User: The target is an SRPBCC domain-containing protein from a Saprospiraceae bacterium: MIRIEKQFQAPITKVWDAISNKDTMKKWYFDIPDFELQVGHEFNFLAGPPDGKEWHHRCVIRKLVPEKILSHSWTYPGYEGETLVTWELIKVSDEVTQVNFCQEFIVPFPEEVDELHQENFQEGWTYIINIGLKEFLENE

The starting nanobody, numbered sequentially along its chain, is: QVQLVESGGGLVQAGGSLRLSCAASGFTVEYLNMAWYRQAPGKEREWVAAIKGDDGSTKYADSVKGRFTISRDNAKNTVYLQMNSLKPEDTAVYYCYVRFFYGYWGQGTQVTVSA

The two are predicted to dock like this:
């Protein structure tokens, strides 16, 4: 299980928009053109090295509580594994929001696939949240 | 898009020096762990050196310790490998690597050390 907690100098409405609006996500996160904010909606995107394997991500929204919780699966078609990503937002004040991020490995990815090792996700999520999201939210 | 572009390879005599560069784009080198690997003909790719994103601490394979230095220039978003006292067994294609969800490799730069 991966857990990352960070407070941001941003109102909760801004943080929620950053994780739930595909046009905003494109600025700091992934480009997910078929993203729609609805429980049961499946979204798909490609990411990875440009001269290497692009990874097909398949995600299904499992839980949605506006400005509080967004949870979705995170899987790769053609590979074993089932994981659940959860974004939890806590209003600390009008100008400060805490994000509690979690990825649960319900069924782990295949160990023989080096790219899907859990430490890669730990490092990637840590960078995206602690650096990428912070820079986006606090510097506009 | 994460991209890594190595440069600075070439032909050098034993005892000589080279400095390899790895220019990065799509992420900030200061905040991610980066490494150099190398692959000699007919051999497995092997780890050479690493620099940590958080505190900039470095680690080296025993075969290069004391001869190679990994460093970074955050303003240029570039990681370096200074290679001194080169030996023929250092002949390899050298690859820059970053772990950012997936393993990203550069295209490699050839280093050839003649006796």
């Amino acid at each position: 299980m991966i857990r990352i907690e960070k407070q941001f100098q941003a109102p909760i409405t801004k943080v929620w928009d950053a994780i739930s609006n595909k046009d905003t996500m494109k600025k700091w996160y992934f480009d997910i053109p078929d993203f729609e904010l609805q429980v049961g909606h499946e979204f798909n995107f490609l990411a990875g090295p440009p001269d290497g394997k692009e990874w097909h991500h398949r995600c299904v929204i499992r839980k949605l509580v506006p400005e509080k919780i967004l949870s979705h699966s995170w899987t790769y078609p053609g590979y074993e594994g089932e994981t659940l990503v959860t974004w939890e937002l806590i209003k600390v004040s009008d100008e400060v929001t805490q994000v509690n991020f979690c990825q649960e490995f319900i069924v782990p990815f295949p160990e023989e696939v080096d790219e899907l090792h859990q430490e890669n996700f730990q490092e990637g999520w840590t960078y995206i949240i602690n650096i990428g999201l912070k820079e986006f939210l606090e510097n506009e | 898009q994460v991209q890594l572009v190595e440069s600075g390879g070439g032909l050098v005599q034993a005892g000589g020096s080279l400095r390899l560069s790895c220019a990065a784009s799509g992420f900030t080198v200061e905040y991610l762990n980066m490494a150099w690997y190398r692959q000699a003909p007919g051999k497995e790719r092997e780890w050479v050196a690493a620099i940590k994103g958080d505190d900039g601490s470095t680690k080296y394979a025993d075969s290069v310790k004391g001869r190679f230095t990994i460093s970074r220039d955050n303003a240029k978003n570039t990681v370096y490998l200074q290679m001194n006292s080169l030996k023929p067994e250092d002949t390899a294609v050298y690859y820059c690597y970053v772990r950012f969800f997936y393993g990203y490799w550069g295209q490699g730069t050839q280093v050839t050390v003649s006796a």

Where do they meet?

Expert: The binder's CDR1 lies against the target's helical Y127 and I131. In CDR3, binder F100 touches target Y127 and I128, F101 sits among target F30, F121, G124, W125 and I128, and Y102 reaches target W55, H57 and Y76. All structures and outcomes here come from computation rather than measurement.

User: What does Y102→L do in the binder's CDR3?

Expert: It is expected to give a much weaker binder. Tyrosine rests against target W55, H57 and Y76, hydrogen-bonding to the last two. Leucine has neither ring nor hydroxyl, and the binder can no longer be placed reliably.

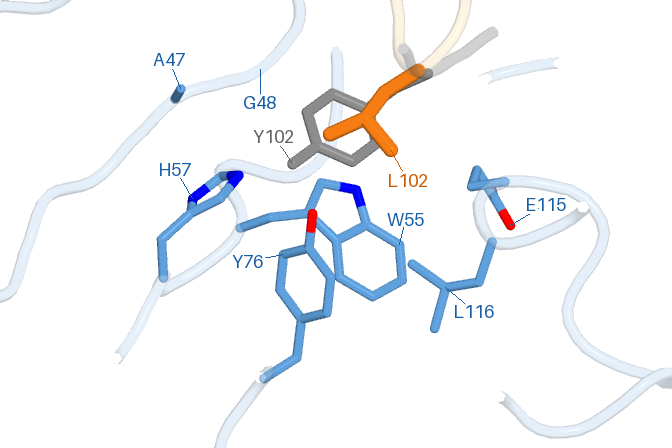
Y102→L near target W55, H57 and Y76, with the old side chain gray, the new one orange and target residues blue. Dashes in these pictures mark polar contacts in a single prediction; the description keeps to bonds found in a majority of the models.

User: And F27→W, in CDR1?

Expert: The predicted effect is about neutral. The larger ring turns a glancing contact with target Y127 into real packing, and binder N33 and R99 settle against target E123, without a net benefit. The starting design stays.

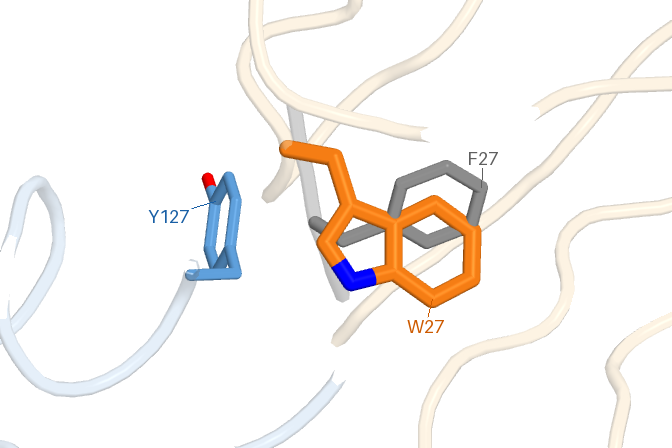
F27→W beside target Y127.

User: What about F27→I/F100→I?

Expert: The modelled interaction gets stronger, making this the running best. The contacts don't explain why: I27 still only grazes target Y127, I100 keeps Y127 but loses I128, and binder N33 loses its hydrogen bond to target E123.

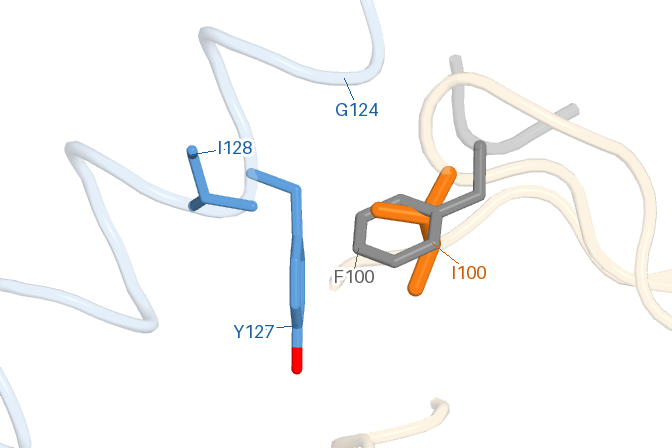
F100→I near target G124, Y127 and I128.

User: How does L32→M/F101→L fare?

Expert: The calculation strongly disfavors it and finds no dependable binding arrangement. L32 touches only target Y127, while F101 contacts a whole hydrophobic pocket. Leucine may underfill that space, though neither mutation is isolated.

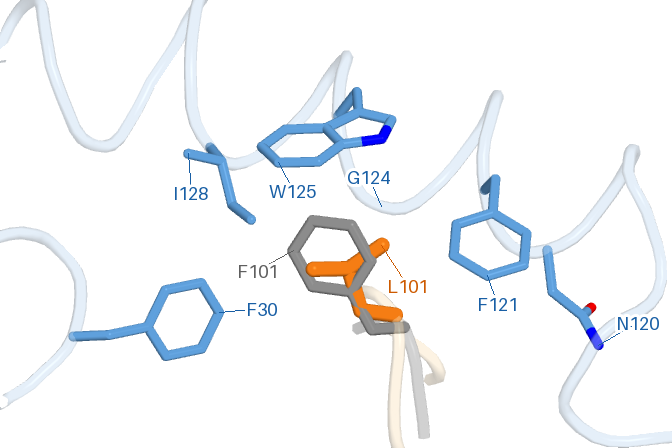
F101→L among target F30, F121, W125 and I128.

User: Next, Y31→W/Y102→L?

Expert: This is expected to hurt badly, and the binder's position becomes uncertain. Y102→L did that alone earlier, so we learn little about tryptophan replacing Y31 against target Y127 and I131.

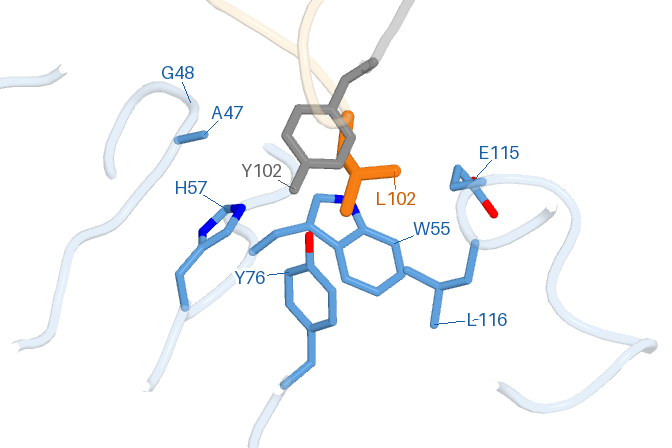
Y102→L near target W55, H57 and Y76.

User: What happens with G103→D?

Expert: The predicted effect is large and positive, giving a new running best. Glycine only brushes target P49, while aspartate lies near target E115, a like charge that would normally repel it. The gains appear elsewhere: binder R99 trades its hydrogen bond to target N120 for a salt bridge with D114, F101's backbone bonds to N120, and Y102 reaches target G48. Binder Y104 loses target P50. Replacing flexible glycine may settle the loop into a better shape.

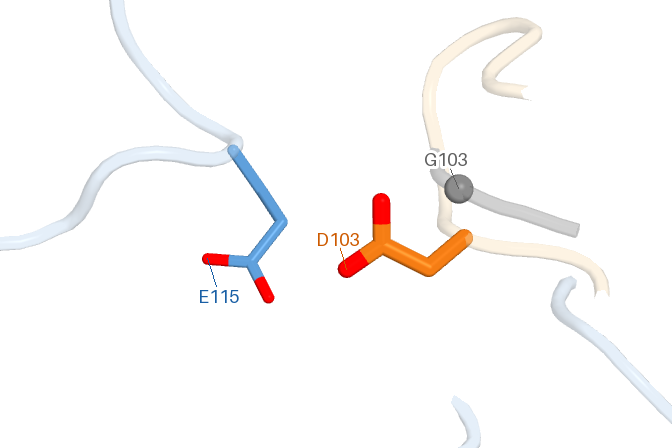
G103→D beside target E115.

User: And lengthening that side chain, with D103→E?

Expert: The modelled interaction gets much weaker, so D103 stays. Both acids sit near target E115, and the contacts don't explain the gap. Negative charge alone is apparently not enough.

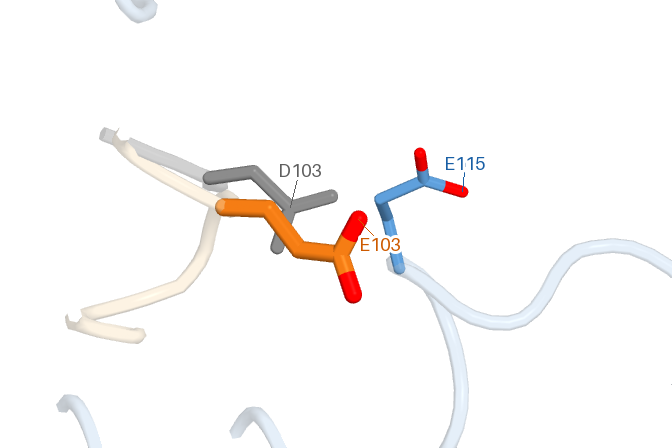
D103→E beside target E115.

User: Back in CDR1, what of T28→V/L32→Q?

Expert: Together they are heavily disfavored by the calculation. V28 keeps the backbone hydrogen bond to target Y127 and adds contact with I131, while Q32 still touches Y127. A polar amide may suit that ring less than leucine does, but no lost contact accounts for the result.

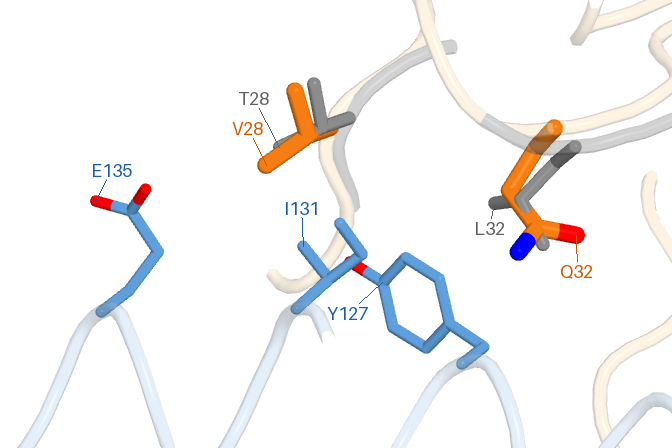
T28→V/L32→Q near target Y127, I131 and E135.

User: How about Y31→F/F101→M?

Expert: A far weaker binder is expected. F31 preserves the contacts with target Y127 and I131. M101 keeps target F121 and W125 but loses F30, G124, I128 and the backbone bond to N120. That points to position 101, where a flexible chain may be a poor substitute for a broad ring, without clearing F31.

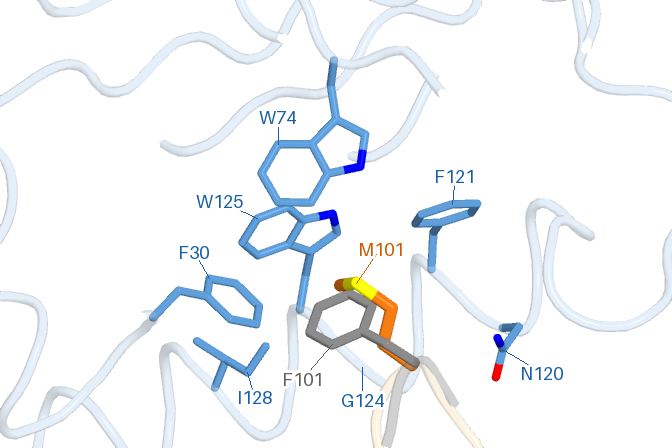
F101→M among target F30, F121, W125 and I128.

User: What does D103→L do?

Expert: Its predicted effect is sharply negative. Leucine rests against target E115 without the charge repulsion, and binder Q1, I27 and N33 gain contacts. However, R99's salt bridge to target D114 disappears, along with the hydrogen bonds from F101 to target N120 and Y102 to target Y76. This supports the idea that aspartate organizes the surrounding loop.

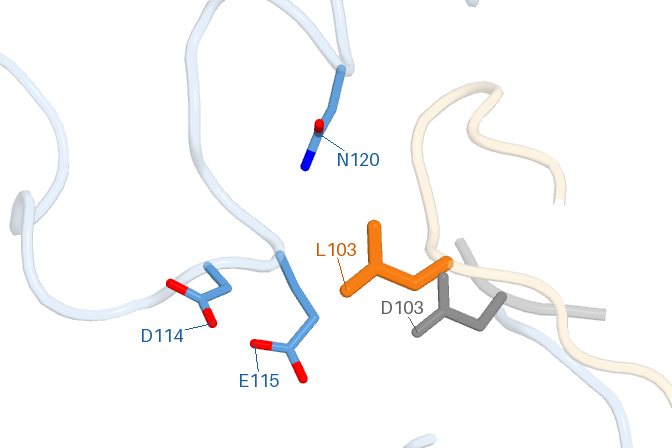
D103→L near target D114, E115 and N120.

User: And I100→R/Y102→L?

Expert: The pair is expected to hurt greatly, leaving no trustworthy model of the complex. Arginine replaces a hydrophobic neighbor of target Y127, but losing the ring beside target W55 and H57 could suffice, so R100 can't be judged separately.

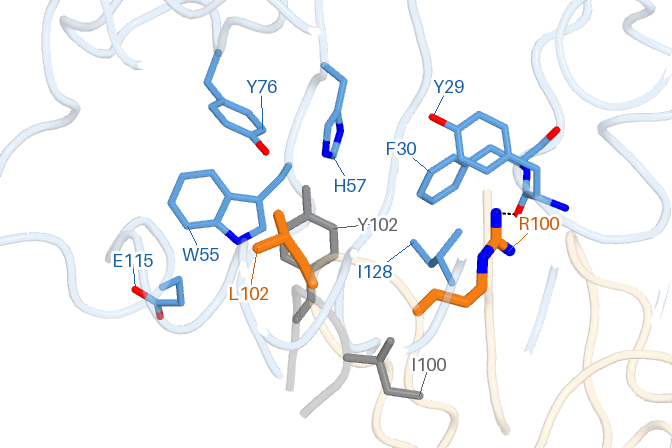
I100→R/Y102→L near target F30, W55, H57 and I128.

User: What about I100→L/Y102→F?

Expert: This is expected to be a stronger binder and becomes the running best. L100 keeps target Y127 and adds G124. F102 gives up the hydrogen bonds to target H57 and Y76, retains packing with A47, G48, W55 and H57, and adds F30 and P49, while binder Y104 loses target G48. The ring seems to matter more than the hydroxyl, though the gain belongs to the pair.

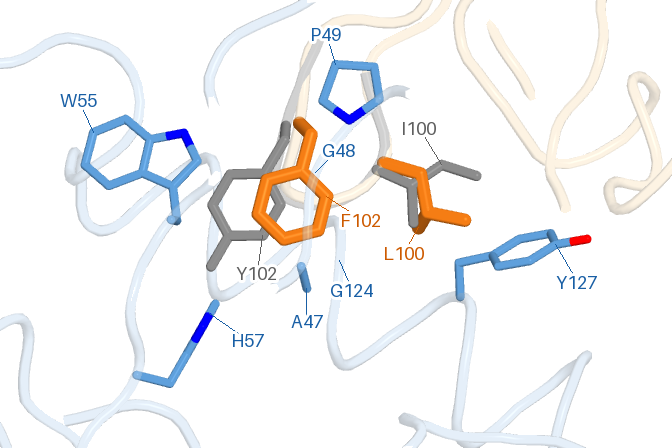
I100→L/Y102→F near target P49, W55, H57, G124 and Y127.

User: Then L32→F/F102→Y?

Expert: The calculation goes strongly against it and cannot settle on a placement. Tyrosine 102 was accommodated in earlier designs, so suspicion falls on the bulkier F32 crowding target Y127, although that remains an inference.

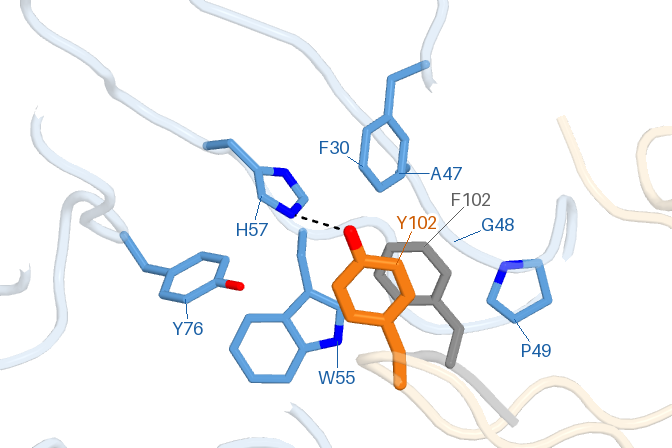
F102→Y near target F30, W55, H57 and Y76.

User: How does Y31→F/F101→S compare?

Expert: The modelled interaction weakens drastically, with no reliable docking. F31 kept its contacts earlier, so the likelier cause is small, polar serine leaving the pocket by target F121 and W125 empty.

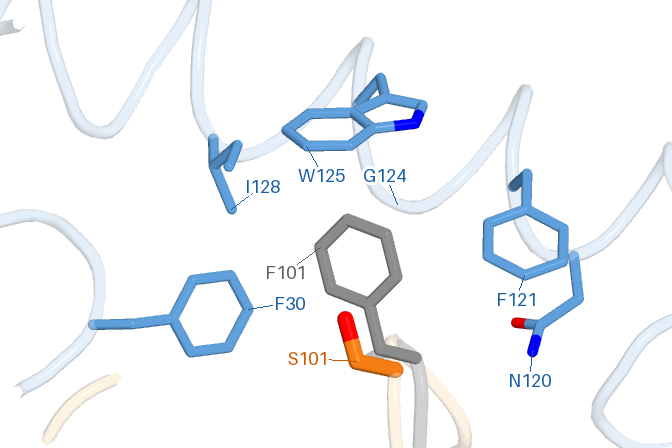
F101→S, laid onto the earlier design's pose, among target F30, F121 and W125.

User: And T28→L/F101→Y?

Expert: The predicted effect is very negative, and the binding geometry is unresolved. Tyrosine may force a hydroxyl into F101's hydrophobic pocket, or leucine may disturb T28's backbone bond to target Y127.

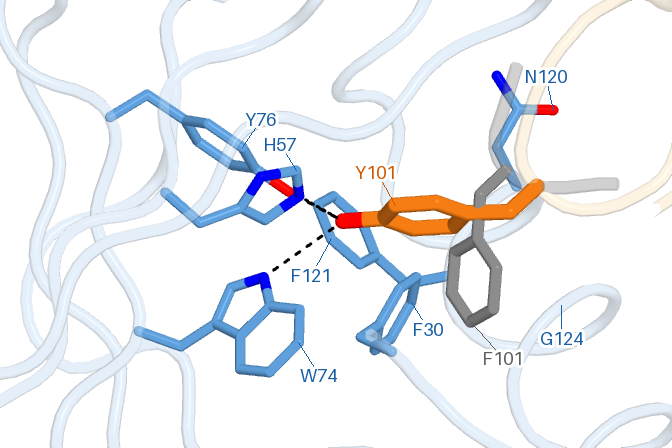
T28→L/F101→Y at position 101, near target F30, F121 and G124.

User: What of F101→Y/F102→L?

Expert: A much weaker binder is expected, without a credible bound position. Both central rings change: one gains a polar group in its pocket, and the other is no longer there to meet target W55 and H57. Either could be responsible.

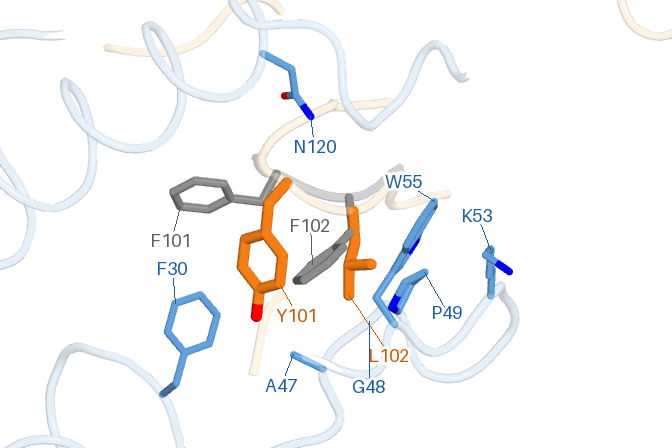
F101→Y/F102→L, laid onto the earlier design's pose, near target F30, P49, W55 and N120.

User: And F101→V/F102→W?

Expert: These are strongly disfavored too, and the model cannot locate the binder with confidence. Valine may be too short to reach across to target F30 and F121, while tryptophan may be too large beside W55 and H57.

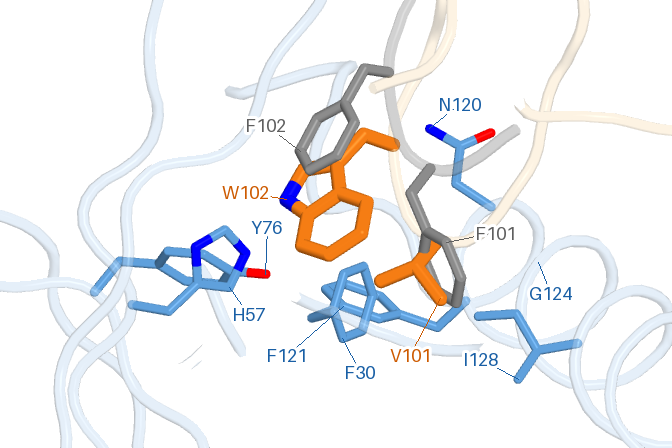
F101→V/F102→W near target F30, H57, F121 and I128.

User: What does L100→W/F102→S do?

Expert: It is expected to hurt severely, with no dependable complex. Serine cannot cover F102's broad contact area, and tryptophan may crowd target G124 and Y127, but their effects can't be separated.

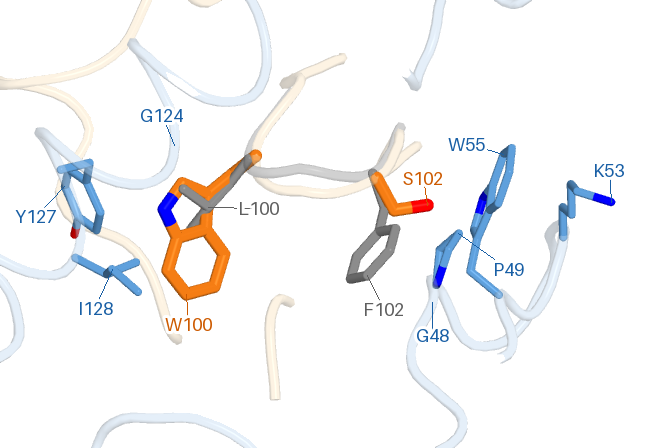
L100→W/F102→S, laid onto the earlier design's pose, near target P49, W55, G124 and Y127.

User: Which design comes out best overall?

Expert: The one carrying F27→I/F100→L/Y102→F/G103→D. Its interface is confidently modelled, and it is predicted to be a much stronger binder than the start.

Its sequence is: QVQLVESGGGLVQAGGSLRLSCAASGITVEYLNMAWYRQAPGKEREWVAAIKGDDGSTKYADSVKGRFTISRDNAKNTVYLQMNSLKPEDTAVYYCYVRLFFDYWGQGTQVTVSA

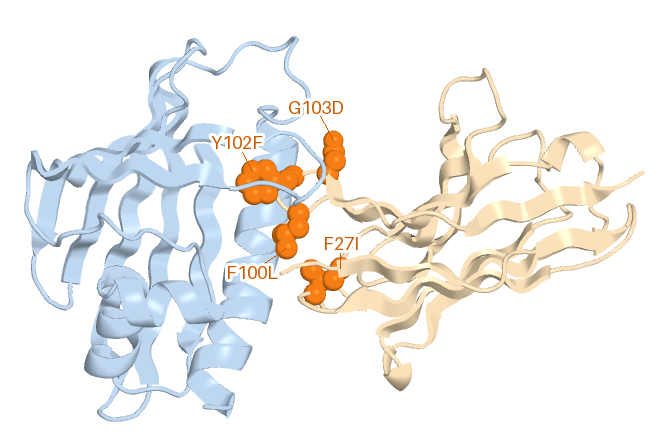
The whole final complex, with the target pale blue, the binder pale orange and side chains that differ from the start as orange spheres.

User: So what does this target want from a binder?

Expert: The predictions favor two adjacent aromatic rings in CDR3. Binder F101 fills the pocket of target F30, F121, G124, W125 and I128. Every design replacing it fares much worse, although each also carries another mutation. Position 102 needs a ring against target W55, H57 and the stretch from A47 to P49, with phenylalanine in the best design and tyrosine also accommodated.

Around those rings, the calculation favors a medium aliphatic side chain at 100 against target G124 and Y127, and aspartate at 103, which accompanies binder R99's salt bridge to target D114. In CDR1, it favors keeping T28, Y31 and L32 against target Y127, with Y31 also covering I131, though that evidence comes from paired mutations. Position 27 appears more permissive.

The predictions argue against replacing F101, putting leucine at 102, or using glycine, glutamate or leucine at 103. They also caution against judging a mutation by its own contacts, since the favored aspartate sits beside a like charge and its apparent benefit shows up in its neighbors.